Mutations in a nanobody designed against a CheY-like receiver domain

Target, a response regulator receiver domain protein (CheY-like) from Campylobacterales: MKILIVDDSKIARMGVIKSLKVVQPDAELIQATNGLEAVEFYEKENPDVVFLDLTMPVMDGYEALKRIREIDKEAQVIVVSADIQSEAKLRVLVAGAKNMYPKPINVDIMVQIFEQDLLL

Starting nanobody (VHH): EVQLVESGGGLVQPGGSLRLSCAASGFTISDYWMHWVRQAPGKGLEWIGRIEDNGRIDYAPSLKSLVTISRDNSKNTLYLQMNSLRAEDTATYYCVRYVFRGDEGDNLHWGQGTTVTVSS

Predicted complex (target, then binder):
């Protein structure tokens, strides 16, 4: 299993990685620091799952989500964001994300993601 | 002129079922992603699910066992079947068309909504 983690904050990426290593210990983890890298790495690596932050320099997560879904209609994107407003959640879901969760992601939430949101 | 007209709302008892309809005009419903969204009184917008142009359907995980989205392309109509209704399902229900190539603020075309009240 190949997982792409996208966030411009190294601390935030490590938080997601920590819970992923508990739930998916054998996954290959790929890191991107902005939306443009996320799109480029998606095309290059064909990950099974993307964890995507919304607020990033160069290209934000909304544009990255749109482009990833244009590249791969089967793309499975989980948005992880500090923005917890219902409008942000609606915006990503209508654009094709599987779900959205507030930062930080703990192990219990990561279990829920793999059991309920993803088709793996 | 693009129009989305929801119908089938009303007063229903807890445990009941209801089917909402969304009649579309001015476009072919099977060419677009179509969504159901609801708003409970005094609450934010909640995404229910979507049917894609290719017929793929995704639901909010918390509602997946309670709702069914379908469409009838010959009637250009989207449906939402709701079962085991509870008081917390009281809301205005909206049919929404998503357009990939619009501006971010213009990606969504909303119906007028139909109101469901779940009360004994």

The site lay mainly on target residues L90, L93, V94 and A95, a hydrophobic helical patch, and on the following loop, with target K66, R69, E74 and K98 supplying charges nearby. The nanobody covered target L90 with framework residues V37, L45, W47 and W110, and target V94 with H35, Y98 and L108. Its CDR2 residues E52, R56 and D58 formed salt bridges to target R69, E74 and K98, respectively.

All structures and mutational effects were computed predictions, not measurements. Numbering is sequential along each chain and follows no antibody scheme, and residues belong to the nanobody unless assigned to the target.

The first mutant combined F100W and E104D in CDR3. F100 made a backbone hydrogen bond to target K66, while E104 had no steady contact. Together, the mutations left predicted binding about where it was, and the starting design remained the current lead. W100 lay against target K66 and E70, but the larger ring brought no evident net benefit in this pairing.

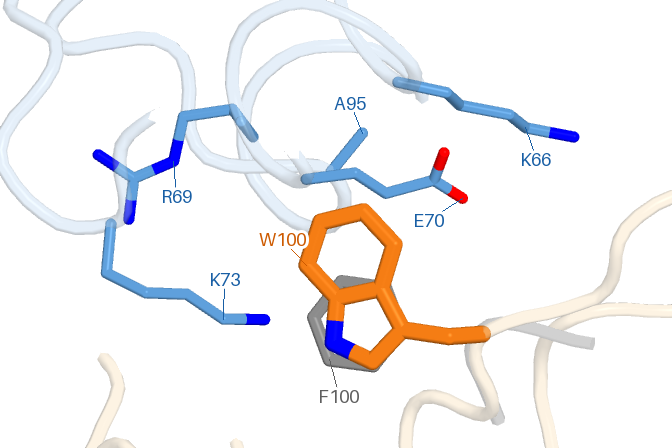
F100W, with the old side chain in gray, the new one in orange and target K66, R69, E70, K73 and A95 in blue. These views use one predicted model apiece and draw its polar contacts as dashes; a bond that most other predictions lack is treated as absent in the text.

R50E and D58Q altered CDR2, where R50 hydrogen-bonded to the backbone of target L93, close to the like charge of target R69, and D58 paired with target K98. The prediction placed this mutant below the current lead. No reliable pose emerged, suggesting that the two original interactions mattered more than any relief of repulsion, although neither mutation could be blamed separately.

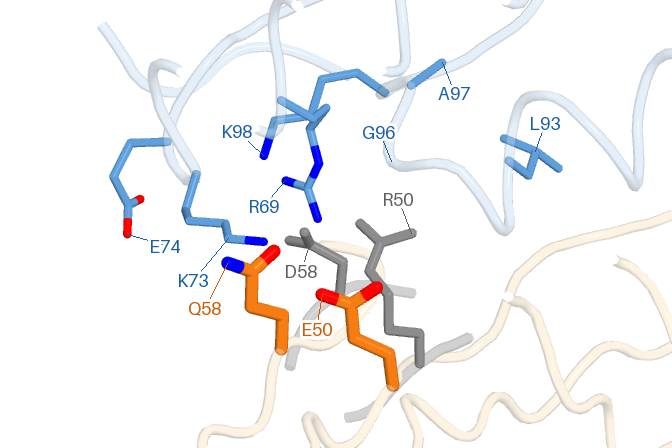
R50E and D58Q near target R69, L93, G96 and K98.

F100P put proline in place of the CDR3 phenylalanine whose backbone bonded to target K66. It was predicted to stabilize the complex, and the mutant became the current lead. P100 only grazed target K66, so contacts did not explain the gain. Proline restricts the backbone and may have held the loop in a suitable shape.

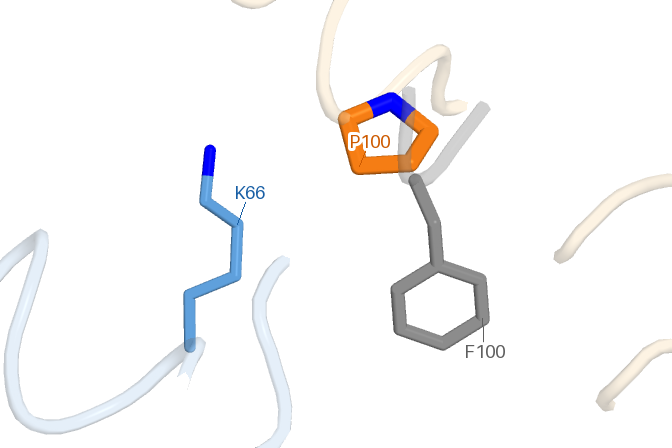
F100P beside target K66.

W33Y changed the CDR1 tryptophan that rested on target A95 in the current lead. It shifted predicted binding very unfavorably. The nanobody could no longer be placed with confidence, perhaps because tyrosine's smaller ring could not cover the same surface.

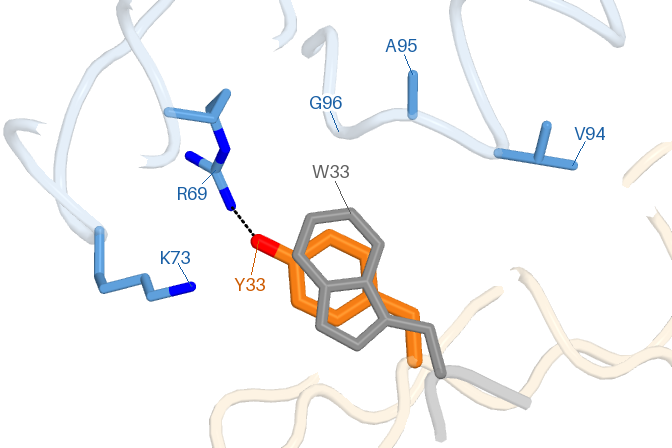
W33Y with target R69, K73, V94, A95 and G96.

R101E reversed the charge of a CDR3 arginine that made only marginal contact with target K66. Modelling ranked it far below the current lead. Although glutamate might seem suited to a nearby lysine, no dependable pose was found. Repulsion from target E63 or an altered loop shape could have been responsible.

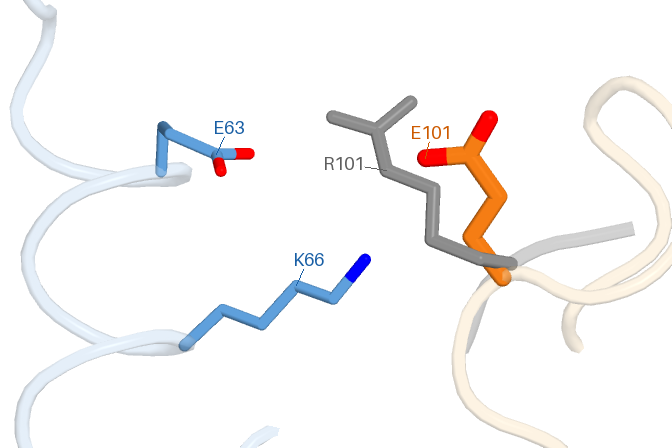
R101E near target E63 and K66.

R101Y replaced the same arginine, at the edge of target K66, with an uncharged aromatic residue. The computed outcome was a strongly destabilized complex. The pose was again uncertain, which pointed to the loss of arginine, more than the added negative charge, as the shared problem.

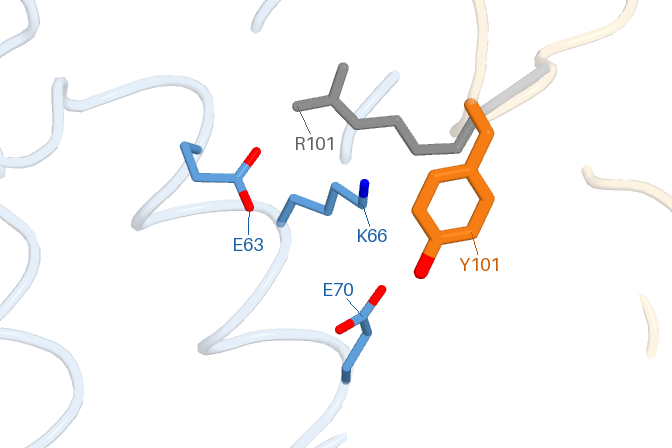
R101Y near target E63, K66 and E70.

V99T and N107K changed two CDR3 residues that had no persistent contact with the target. They shifted predicted binding favorably and were carried forward with F100P. Neither new side chain engaged the target steadily. An indirect effect on loop shape or overall charge was possible, but the credit could not be divided.

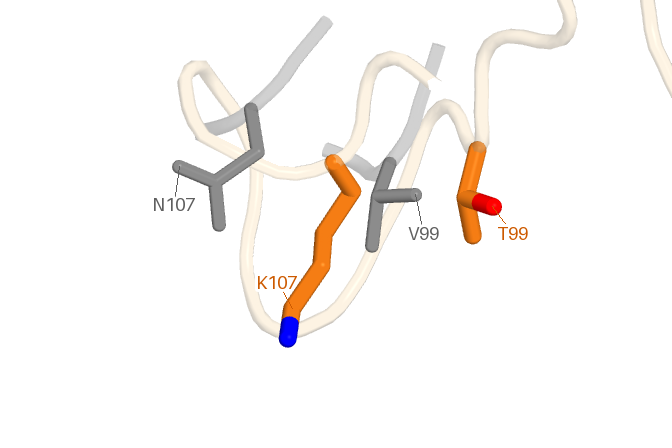
V99T and N107K, with no target residue close enough to be drawn.

L108N introduced a polar amide where a CDR3 leucine sat against target V94. The mutant was predicted to fall far below the current lead. N108 scarcely reached that valine, consistent with the loss of a useful hydrophobic contact.

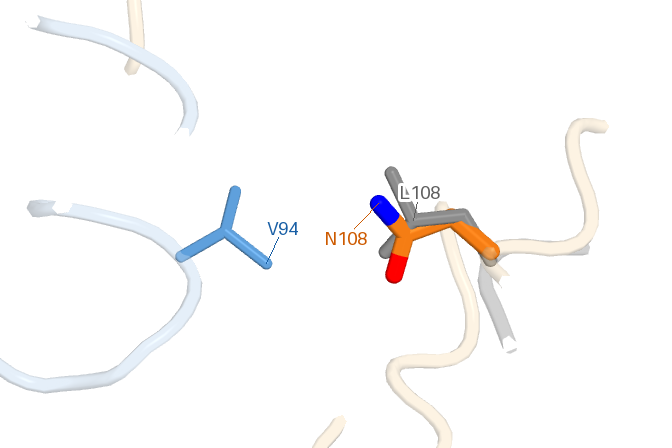
L108N beside target V94.

R50N shortened and neutralized the CDR2 arginine that bonded to the backbone of target L93 and lay over target G96, near target R69. It greatly destabilized the modelled complex. No clear pose remained, plausibly because asparagine, although a hydrogen-bond donor, was too short to reach that backbone.

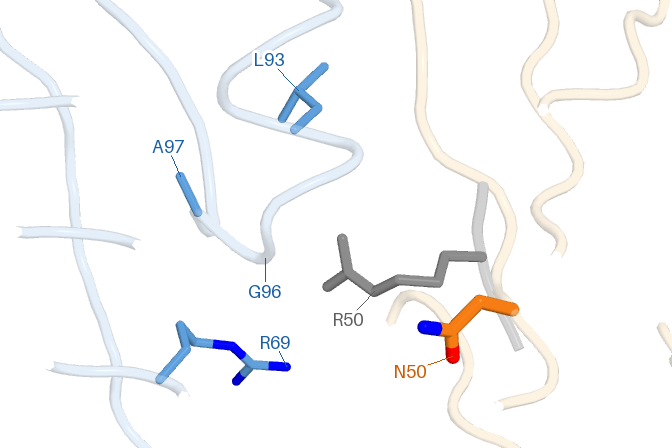
R50N with target R69, L93, G96 and A97.

R50I placed a branched hydrophobic side chain at the same contact with target L93 and G96. Predicted binding shifted sharply for the worse. The pose was unresolved, and a likely reason was that an isoleucine side chain cannot donate a hydrogen bond.

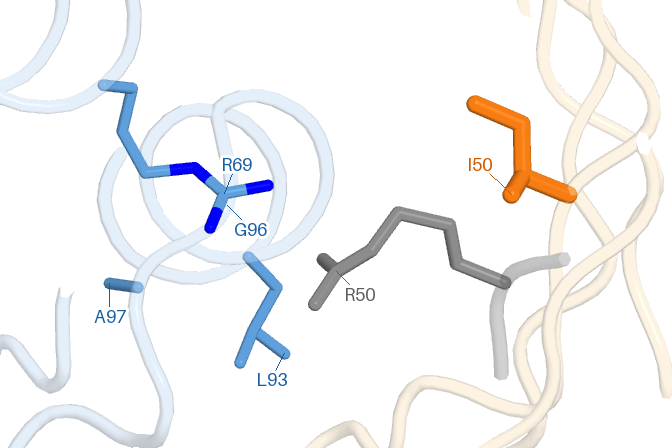
R50I with target R69, L93, G96 and A97.

R50L exchanged that arginine, and its contacts with target L93 and G96, for leucine. The calculation put it far below the current lead, again without a trustworthy pose. Acidic, polar and hydrophobic replacements had all fared poorly, suggesting that arginine's reach and hydrogen bonding outweighed its proximity to target R69.

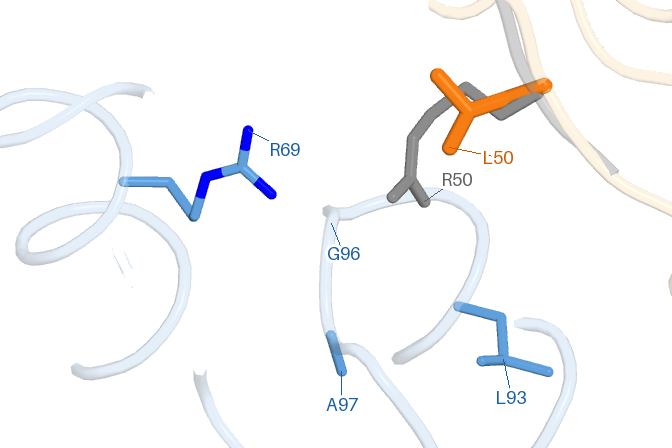
R50L laid onto the earlier design's pose, with target R69, L93, G96 and A97.

E104D, now made without F100W, shortened an acidic CDR3 residue that lacked a steady target partner. It was predicted to stabilize the complex and joined the current lead. D104 had no lasting contact either, but framework residue P61 now met target Q116 and D117. The shorter side chain may have adjusted how the whole nanobody sat, a benefit not seen alongside F100W in the starting design.

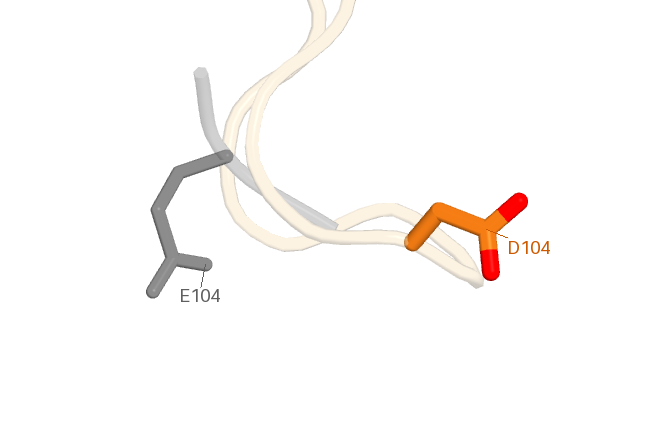
E104D, with the old binder laid onto the new pose and no target residue close enough to be drawn.

W33L removed the CDR1 ring system that now covered target A95 and G96. It shifted predicted binding unfavorably. L33 only brushed target R69, V94, A95 and G96. Elsewhere, R50 gained a hydrogen bond to the backbone of target A97 and D53 a salt bridge to target K73, but R101 approached the like charge of target K66 and P61 left target Q116 and D117. The rearrangement apparently did not make up for the lost packing.

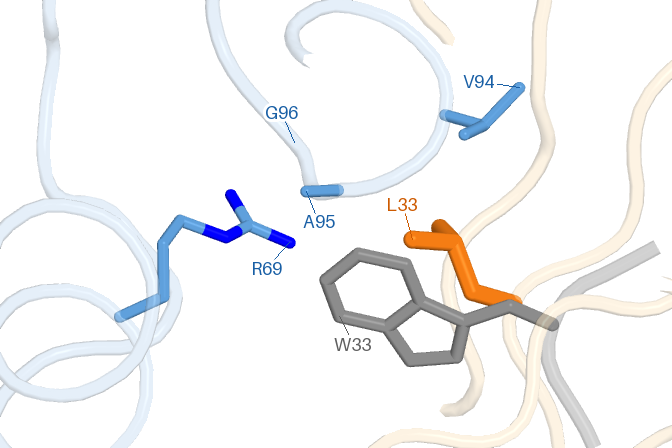
W33L with target R69, V94, A95 and G96.

R101P replaced the CDR3 arginine, by then without steady target contact, with a proline next to P100. Its predicted standing was far below the current lead. No pose could be assigned with confidence. Direct contacts did not account for this, but the losses with three dissimilar replacements suggested that arginine supported the loop's shape or charge balance.

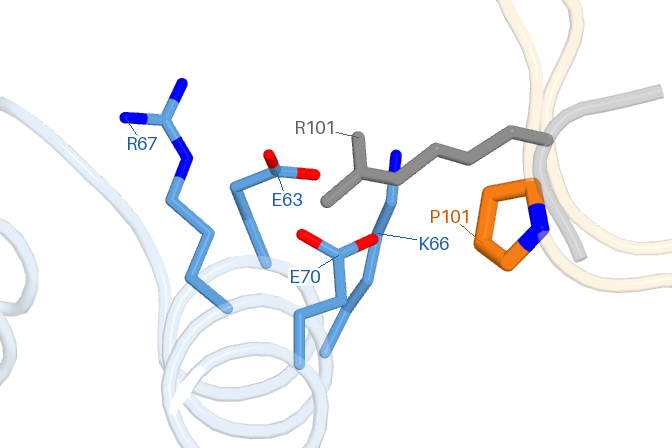
R101P near target E63, K66, R67 and E70.

W33F substituted a single aromatic ring for the tryptophan over target A95 and G96. The predicted result was a much less stable complex. F33 made only glancing contact with target R69, V94 and A95, although R50 gained a hydrogen bond to the backbone of target A97. As with tyrosine and leucine, the side chain was probably too small.

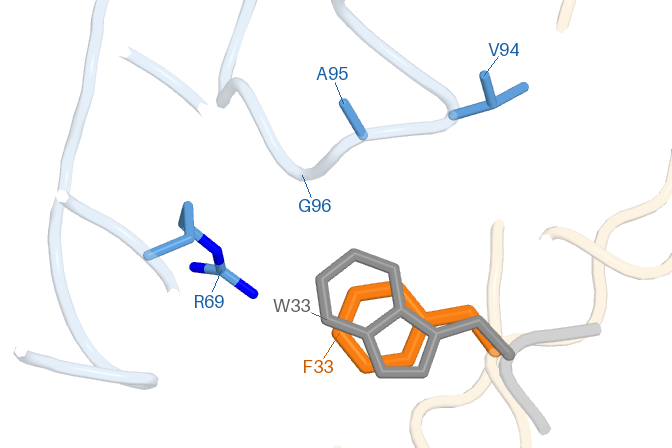
W33F with target R69, V94, A95 and G96.

P100F restored the original phenylalanine in place of a proline that no longer touched the target consistently. In the current lead, it weakened predicted binding greatly. F100 rested against target K66 and E70, so added contact accompanied a poorer design, supporting a conformational role for proline.

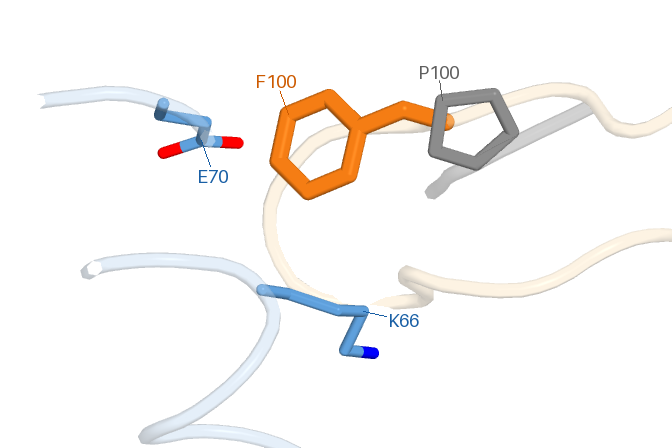
P100F beside target K66 and E70.

Y98L and R101N were combined in CDR3, where Y98 covered target V94 and A95 and R101 had no stable partner. Modelling placed the pair far below the current lead. No convincing pose was obtained. Lost aromatic packing, loss of the arginine, or both could have been the cause.

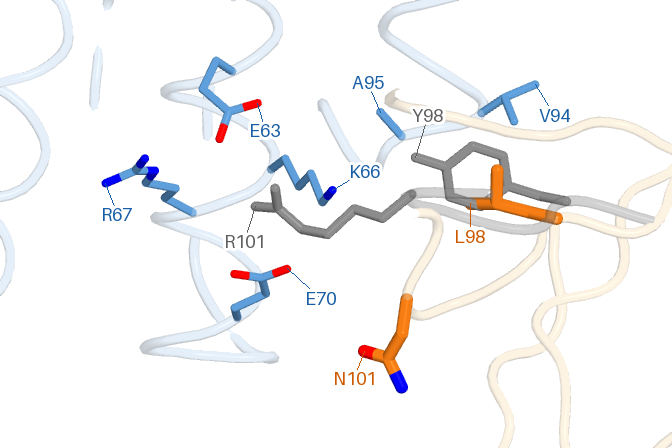
Y98L and R101N with target E63, K66, R67, E70, V94 and A95.

R56L and Y98L replaced the CDR2 arginine that paired with target E74, near target R69, and the tyrosine on target V94 and A95. They were predicted to destabilize the complex. L56 lay against target K73, without the salt bridge, and L98 hardly reached target V94. Either loss could have mattered. The milder decline suggested that R101N had contributed to the preceding result.

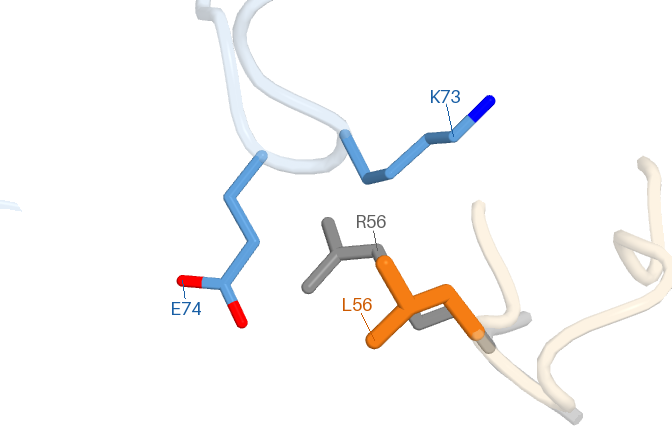
R56L beside target K73 and E74.

E52Q and R101Y neutralized the CDR2 glutamate that bridged to target R69 and the CDR3 arginine that lacked a steady contact. They shifted predicted binding very unfavorably, and the pose became uncertain. Glutamine cannot form the salt bridge, but R101Y alone had already been very damaging, so the cost of E52Q remained unknown.

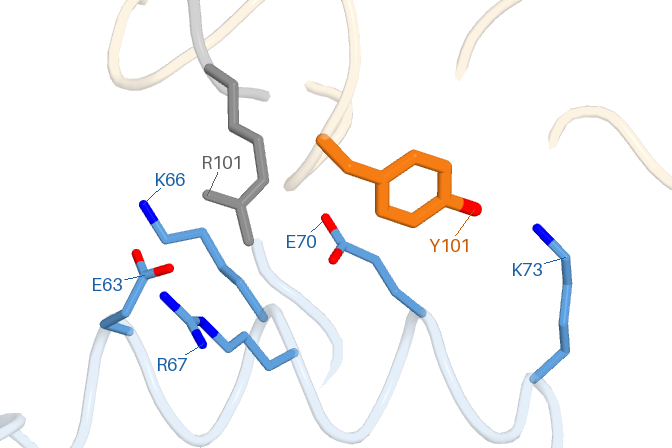
R101Y laid onto the earlier design's pose, with target E63, K66, R67, E70 and K73.

The best design carried V99T, F100P, E104D and N107K. It had a confidently modelled interface and was predicted to bind far better than the start.

Final nanobody: EVQLVESGGGLVQPGGSLRLSCAASGFTISDYWMHWVRQAPGKGLEWIGRIEDNGRIDYAPSLKSLVTISRDNSKNTLYLQMNSLRAEDTATYYCVRYTPRGDDGDKLHWGQGTTVTVSS

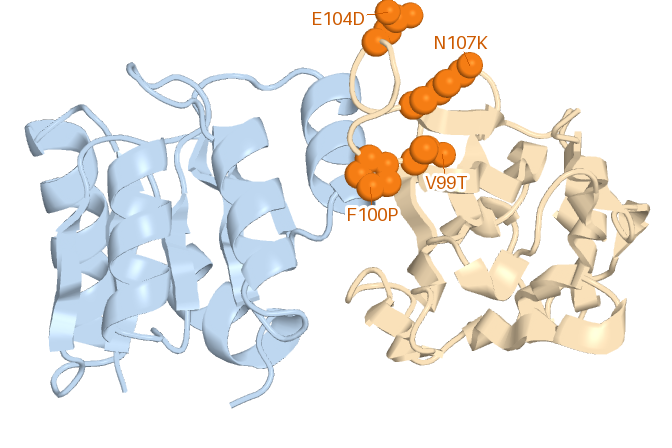
The whole final complex, with the target in pale blue, the nanobody in pale orange and side chains that differ from the start as orange spheres.

Overall, the predictions favored hydrophobic and aromatic cover of the target's helical patch: V37, L45, W47 and W110 on target L90, Y98 and L108 on target V94, and a full-sized tryptophan at position 33 over target A95 and G96. H35 and the long R50 side chain added hydrogen bonds to the target backbone at V94 and L93, respectively. Around this core, E52, R56, D58 and D106 complemented the charges of target R69, E74, K98 and K66. The gains came from CDR3 residues without steady target contact, namely P100, D104 and the T99 and K107 pair. The predictions argued against shrinking W33, replacing R50 or R101, making L108 polar, or trading P100 for phenylalanine to add contact. Mutants that removed Y98 or a CDR2 salt bridge were also disfavored, although those changes were examined only in combinations.